# A minibinder on the helices and loops of a UspA domain

The surface covered by this 63-residue minibinder belonged to a bacterial UspA domain-containing protein. Target helices supplied most of it, presenting alanines, valines and a leucine among charged side chains. A short stretch of strand and the adjoining loops completed the site.

Target sequence: MSIPIKKILVPTDGSPGSVRAARWAASLAASIDAGLLLVHVAPLGAARVDAARAATGEGPRAVPHDVIDLVIKETRDKLGEVRVPIEEIHAYGDPAKEIVYQAGYLGADLIVIGSRGLSPIRELLIGSVSDKVIRHASVPVTVVR

Starting binder: SKIVDKILDEILSSNLSPSEIINKFYAQLEKYEGDPEFSDKVIVKVYDRMLERIKEIEKEKAQ

Predicted structure:
């Protein structure tokens, strides 16, 4: 029995582990003709940056990026050229909850995550975000080490 | 301002990658939530200096 995989959700925080996960997912997507949903979840407070730029009138209007753009750009730069469609997903909130929500909302067939992120919290094998995603996801999860 | 300098010292004080700098910036947004000195002007100033530093890092990498 096979499960058709057409959409692979890949969270990134720009860490080496998340970039490795994204590379693995891109290679898989190319081999099975799937697309990627590249997700960065910023804390809710980060949405205030755009609001603050608008309210002060002092920030450059020509810079359309939120902070999420910067993380996704770093990840895509390290991925290099990929032959599969990539949709970039911006989200705000709790990383694990948002990753699981976005997977369901966007119809992802697989989540591919790194085992750890940039968190200063020491973990032996699996970071707290990855652990919560594994526990709560309704689709298969691949952990890339 | 003193708060801008304090935040920039924290997020730019070491040899960090762009994503590590951004992660530290996220921590500052949380730390100063509700602080009246952490105004919209302060946020914009810190963000612009952070973005400037990230661009410098990317330039050095390209060389």
């Amino acid at each position: 029995m096979s499960i058709p995989i057409k959409k692979i959700l890949v969270p990134t925080d720009g860490s080496p582990g998340s970039v490795r996960a994204a590379r693995w997912a891109a290679s898989l997507a190319a081999s099975i003709d799937a697309g990627l949903l590249l997700v960065h979840v910023a804390p809710l407070g980060a949405a205030r940056v755009d609001a603050a730029r608008a309210a002060t009138g002092e920030g450059p209007r020509a810079v359309p990026h939120d902070v999420i753009d910067l993380v996704i750009k770093e990840t895509r730069d390290k991925l290099g050229e990929v032959r599969v469609p990539i949709e970039e997903i911006h989200a705000y909130g709790d990383p694990a909850k948002e990753i699981v929500y976005q997977a369901g909302y966007l119809g992802a067939d697989l989540i591919v995550i790194g085992s750890r992120g940039l968190s200063p919290i020491r973990e032996l094998l699996i970071g707290s975000v990855s652990d919560k995603v594994i526990r709560h996801a309704s689709v298969p999860v691949t952990v890339v080490r | 301002s003193k708060i801008v300098d304090k935040i920039l010292d924290e997020i730019l004080s070491s040899n960090l990658s762009p994503s590590e700098i951004i992660n530290k910036f996220y921590a500052q947004l949380e730390k100063y939530e509700g602080d009246p000195e952490f105004s919209d002007k302060v946020i914009v100033k810190v963000y612009d200096r952070m973005l400037e530093r990230i661009k410098e890092i990317e330039k050095e990498k390209a060389q």

At the outset, the binder's second helix reached from target G14 and E74 across to H40 and A46, while its third lay against target R48, V49, A52 and R53. Each variant was made from, and compared with, the best design so far, called the incumbent. All structures and changes in binding described here were computed, and none was measured.

## 1. L29→K

With L29→K included, the binder was predicted to fall far short of the incumbent. L29, in helix 2, had rested on target A46, whereas the variant could not be placed reliably. A charge was probably unwelcome at this nonpolar contact.

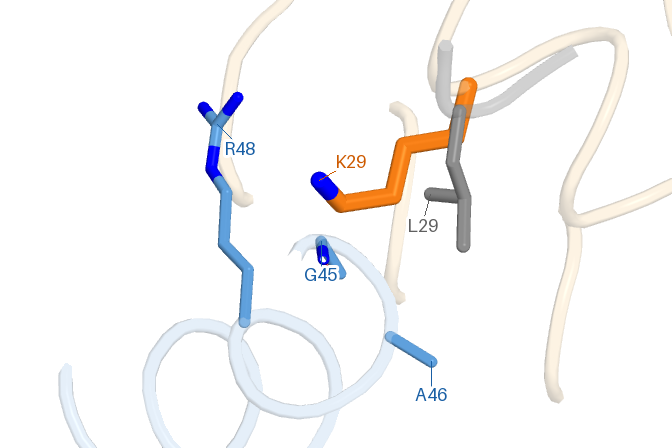
L29→K overlaid on the earlier pose near target G45, A46 and R48, with the old side chain gray, the new one orange and target residues blue. Only one of the repeated predictions is pictured each time, with dashes for its possible hydrogen bonds; the text goes by what most predictions agree on, which may be fewer bonds.

## 2. S19→H

Relative to the incumbent, S19→H sharply lowered predicted affinity. S19, in helix 2, had sat against target G14 and hydrogen-bonded to target E74 through both backbone and side chain. No dependable binding geometry emerged with histidine, suggesting that its ring did not fit there.

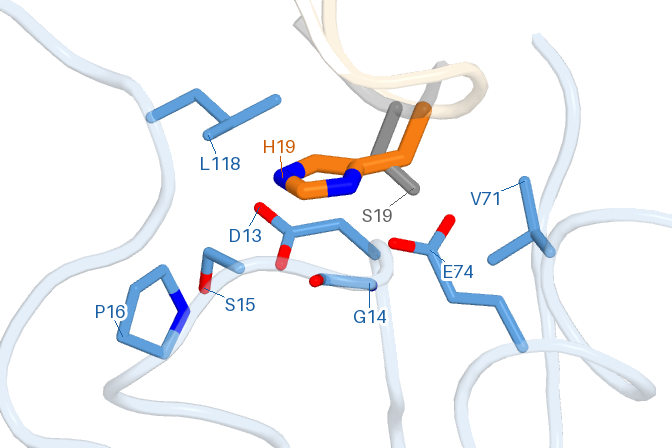
S19→H beside target G14, S15, P16 and E74.

## 3. K24→L and I43→V

Carrying K24→L and I43→V, the binder formed a weaker modelled interaction than the incumbent. Binder position 24 made no lasting contact in either form. In helix 3, the smaller V43 still met target R48, V49 and A52, but binder L51 left target L70. Neither mutation could be blamed alone.

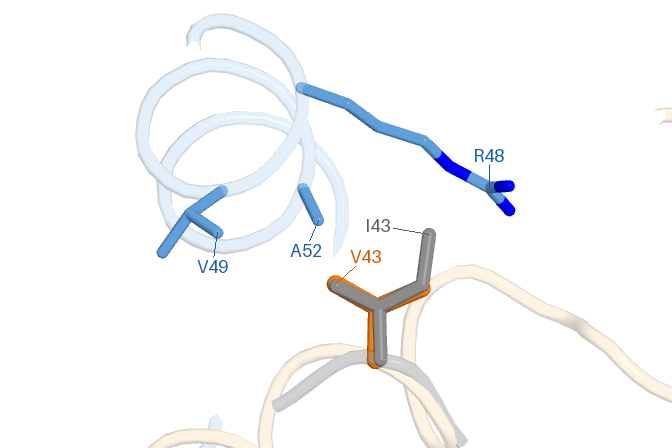
I43→V among target R48, V49 and A52.

## 4. L29→V

A binder containing L29→V was expected to trail the incumbent by a wide margin. Valine met target G45 and R48 instead of A46, and binder Y26 lost its hydrogen bond to target H40. Binder S19 and I22 also lost packing. The shorter, β-branched side chain may have changed how helix 2 was seated.

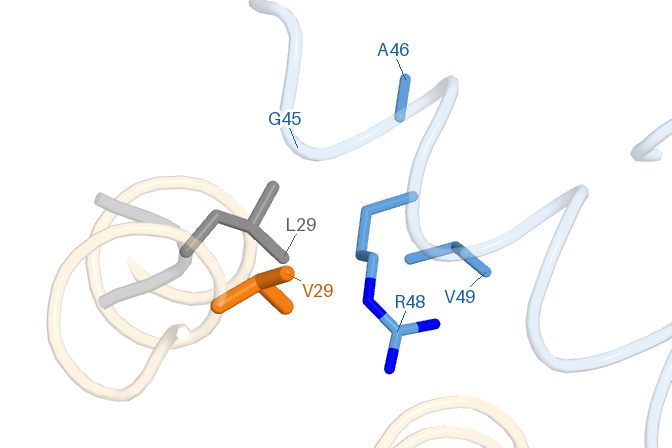
L29→V near target G45, A46, R48 and V49.

## 5. S19→W

Against the incumbent, S19→W greatly reduced computed affinity. Tryptophan spread over target G14, S15 and P16 but gave up the hydrogen bonds to target E74. Together with the histidine result, this pointed to a position suited to a small polar residue.

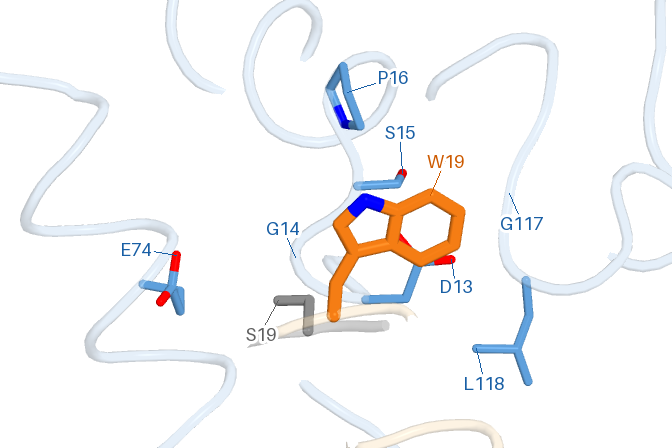
S19→W with target G14, S15, P16 and E74.

## 6. P18→S and E20→M

With P18→S and E20→M in helix 2, the predicted interaction was much weaker than the incumbent's. Serine only grazed target E74, where proline had packed, while methionine improved on glutamate's marginal contact with target L118. Binder L51 left target L70. Losing proline's rigid ring may have mattered, but its effect was not isolated.

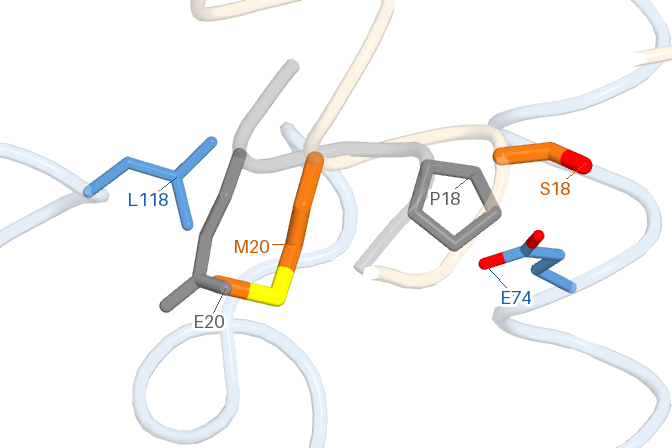
P18→S and E20→M near target E74 and L118.

## 7. L29→M and D40→Q

With L29→M and D40→Q present, the binder was predicted to underperform the incumbent. M29 leaned on target R48 rather than A46. In helix 3, the neutral Q40 stayed against target A52 but lacked aspartate's salt bridge to target R48. Either change could have contributed, and the starting design remained the incumbent.

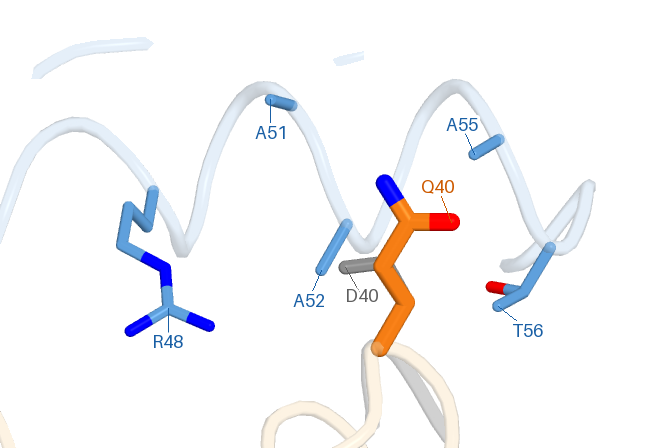
D40→Q near target R48, A52 and T56.

## 8. F25→W and S39→D

Taking the incumbent as baseline, F25→W and S39→D raised predicted affinity, and both were carried forward. In helix 2, F25 had packed against target V49 and V67, whereas W25 merely brushed V49. Binder loop residue 39 lost its faint contact with target R48. Binder L29 gained target G45, but the D40 salt bridge disappeared. These contacts did not explain the gain or assign it to either mutation.

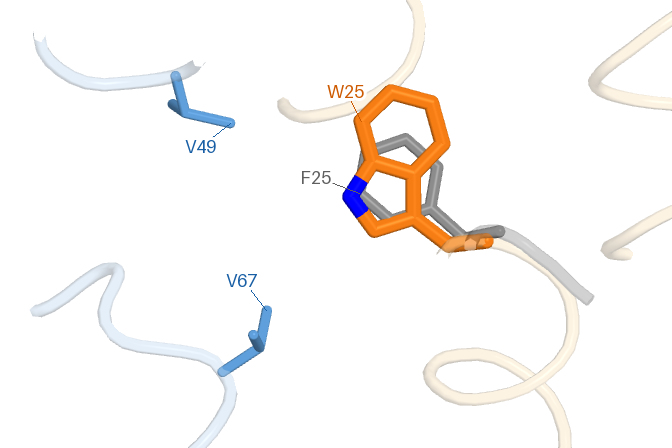
F25→W beside target V49 and V67.

## 9. E20→D

Bearing E20→D, the binder made a weaker computed interaction than the new incumbent. There, E20 lay against target L118, which aspartate, one methylene shorter, scarcely reached. Lost packing was a plausible cause, and the return of the salt bridge between binder D40 and target R48 did not compensate.

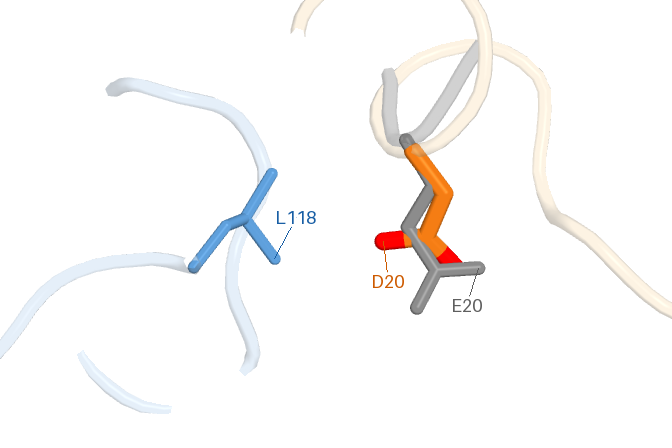
E20→D next to target L118.

## 10. Y26→M and E58→V

Once Y26→M and E58→V were included, the binder was expected to bind far less well than the incumbent. Y26, in helix 2, had hydrogen-bonded to target H40 amid A42, P43, A46 and V67; methionine instead met target P43, L44 and G45. In helix 3, position 58 traded a salt bridge with target K73 for contact with L70. The whole binder shifted, loosening its hold on target E74, so the cost could not be apportioned.

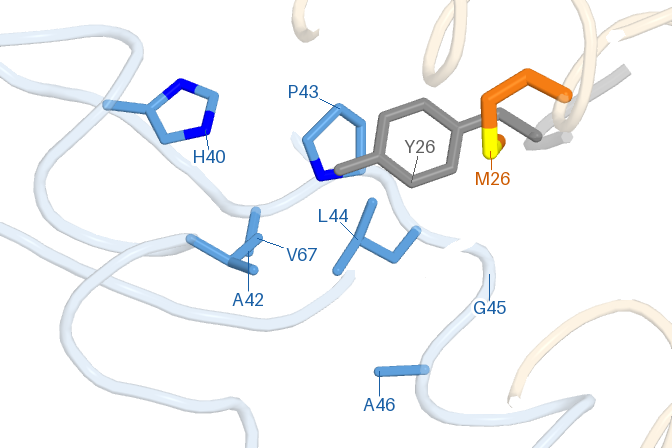
Y26→M among target H40, P43, L44, G45 and V67.

## 11. P18→R and E58→Y

Compared with the incumbent, P18→R and E58→Y lowered modelled affinity steeply. R18 kept contact with target E74 and added salt bridges to E74 and D77, while Y58 lost the bridge to target K73 and found no steady partner. The new ion pairs apparently could not offset replacing proline, glutamate or both.

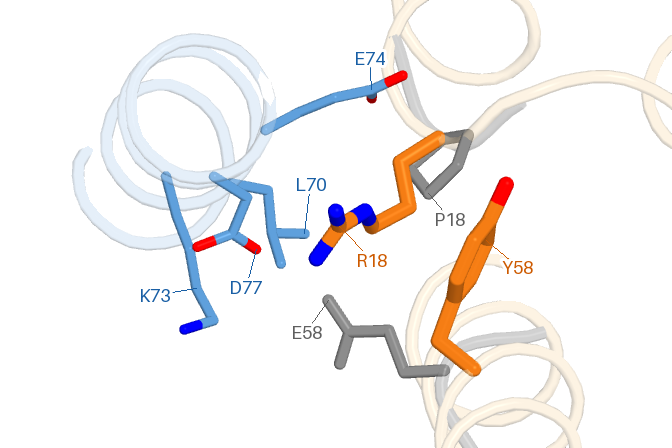
P18→R and E58→Y near target L70, K73, E74 and D77.

## 12. L51→M

Carrying L51→M, the binder formed a stronger predicted interaction than the incumbent and replaced it. L51, in helix 3, had been lying against target H65, whereas methionine settled on target L70. Its flexible, unbranched chain may have suited that nonpolar partner better, although contacts also changed at binder Y26, L29 and Y47.

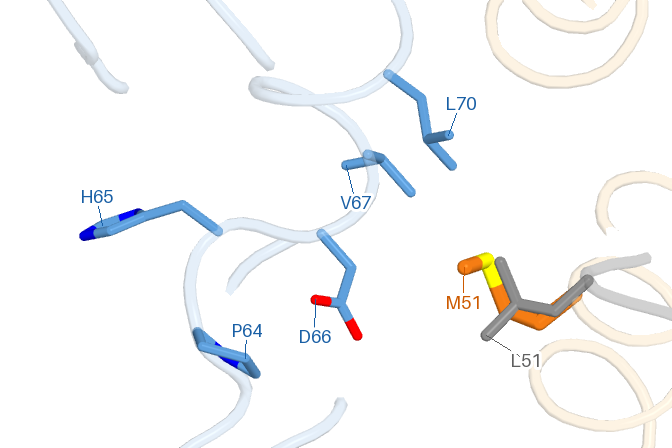
L51→M near target H65, V67 and L70.

## 13. S14→E

With S14→E in place, the binder was predicted to track the incumbent closely. This loop position had no persistent target contact before or after, so the added charge probably faced solvent. The mutation was not retained.

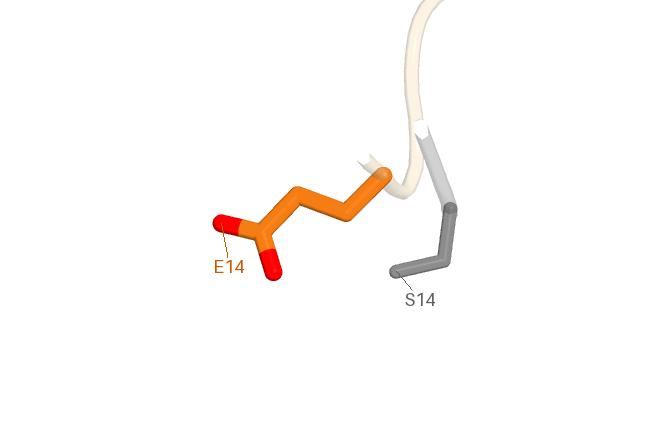
S14→E, with no target residue near enough to draw.

## 14. Y26→L

Judged against the incumbent, Y26→L caused a large fall in computed affinity. Tyrosine had hydrogen-bonded to target H40 and nestled against H40, A42, P43 and V67; with leucine, the binder's placement became uncertain. Like methionine, leucine lacked both ring and hydroxyl, suggesting that hydrophobicity alone was insufficient.

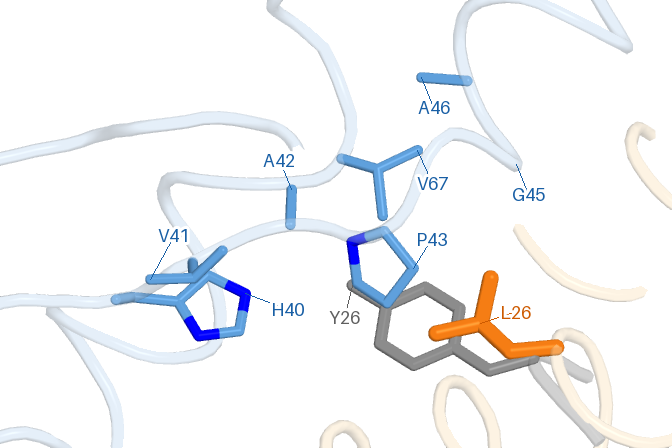
Y26→L among target H40, A42, P43 and V67.

## 15. E33→D

The binder carrying E33→D roughly matched the incumbent in predicted binding strength and was not adopted. Loop residue E33 had lacked a steady partner, while aspartate formed a salt bridge with target R48. Such a pair may have gained little over leaving both charges hydrated.

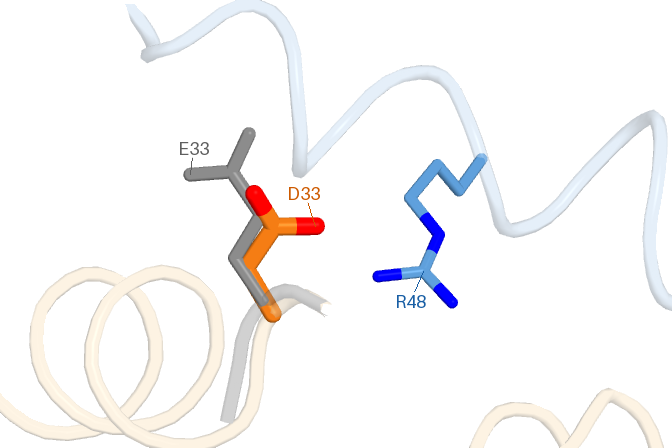
E33→D beside target R48.

## 16. D40→T

With D40→T included, the binder was expected to bind less well than the incumbent. Aspartate had packed against target A52, but threonine only skimmed target A54. Binder I43 and V44 also lost A52, so the branched residue may have unsettled this part of helix 3.

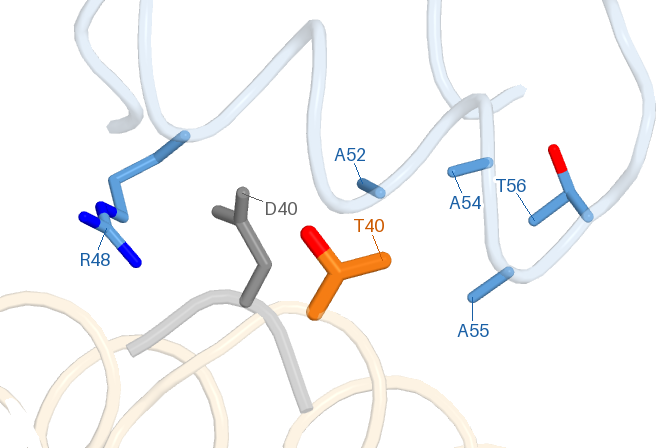
D40→T near target R48, A52 and A54.

## 17. E30→D and I43→V

Together, E30→D and I43→V left predicted affinity near the incumbent's, and neither was kept. Position 30, in helix 2, had no stable target contact either way, and V43 preserved packing against target R48, V49 and A52. This hinted that K24→L had contributed to the loss in variant 3, although the backgrounds differed.

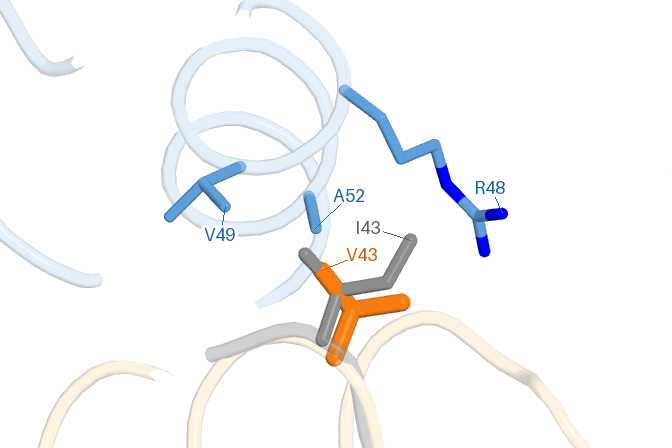
I43→V against target R48, V49 and A52.

## 18. I22→W and M50→W

Carrying I22→W and M50→W, the binder formed a far weaker modelled interaction than the incumbent. In helix 2, I22 had fitted against target V67, L70 and V71, while M50, in helix 3, had hardly reached V67. No trustworthy complex emerged, perhaps because one or both large rings crowded the interface or the binder's core.

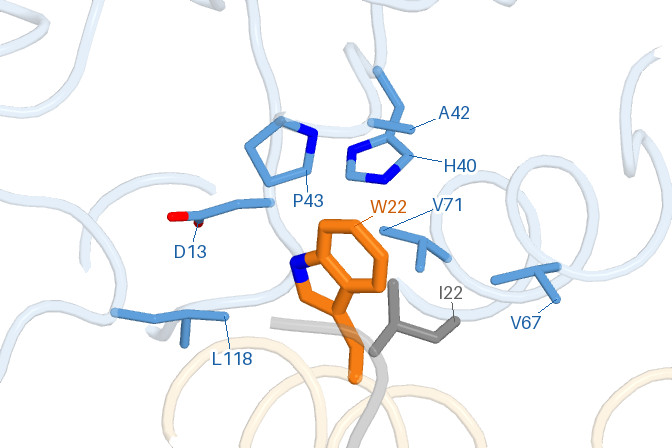
I22→W near target H40, P43, V67 and V71.

## The resulting design and its site

The best design combined F25→W, S39→D and L51→M. It was predicted to bind more strongly than the starting design, through a confidently modelled interface.

Final binder: SKIVDKILDEILSSNLSPSEIINKWYAQLEKYEGDPEFDDKVIVKVYDRMMERIKEIEKEKAQ

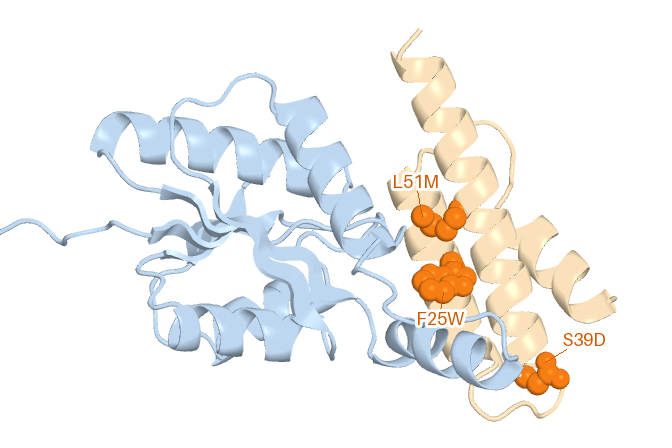
The final complex, with the target pale blue, the binder pale orange and side chains that differ from the start as orange spheres.

The predictions favored a nonpolar binding face with well-placed hydrogen bonds. Single mutations gave the clearest evidence in binder helix 2: a small serine at 19 bonding to target E74, glutamate rather than aspartate at 20 reaching target L118, tyrosine at 26 bonding to target H40, and leucine at 29 over target A46. In the final model, binder I22 and W25 covered the target's hydrophobic patch around V49, V67 and V71, though neither position was tested alone.

In helix 3, the predictions favored aspartate at 40 beside target A52 and methionine at 51 against target L70, with an aliphatic residue at 43 over target V49. They disfavored rings at 19, charge or β-branching at 29, an aliphatic replacement at 26, and paired tryptophans at 22 and 50. Keeping P18 also appeared prudent, on evidence from double mutations only. Added salt bridges brought no evident predicted benefit; close packing and the hydrogen bonds to target H40 and E74 seemed to matter more.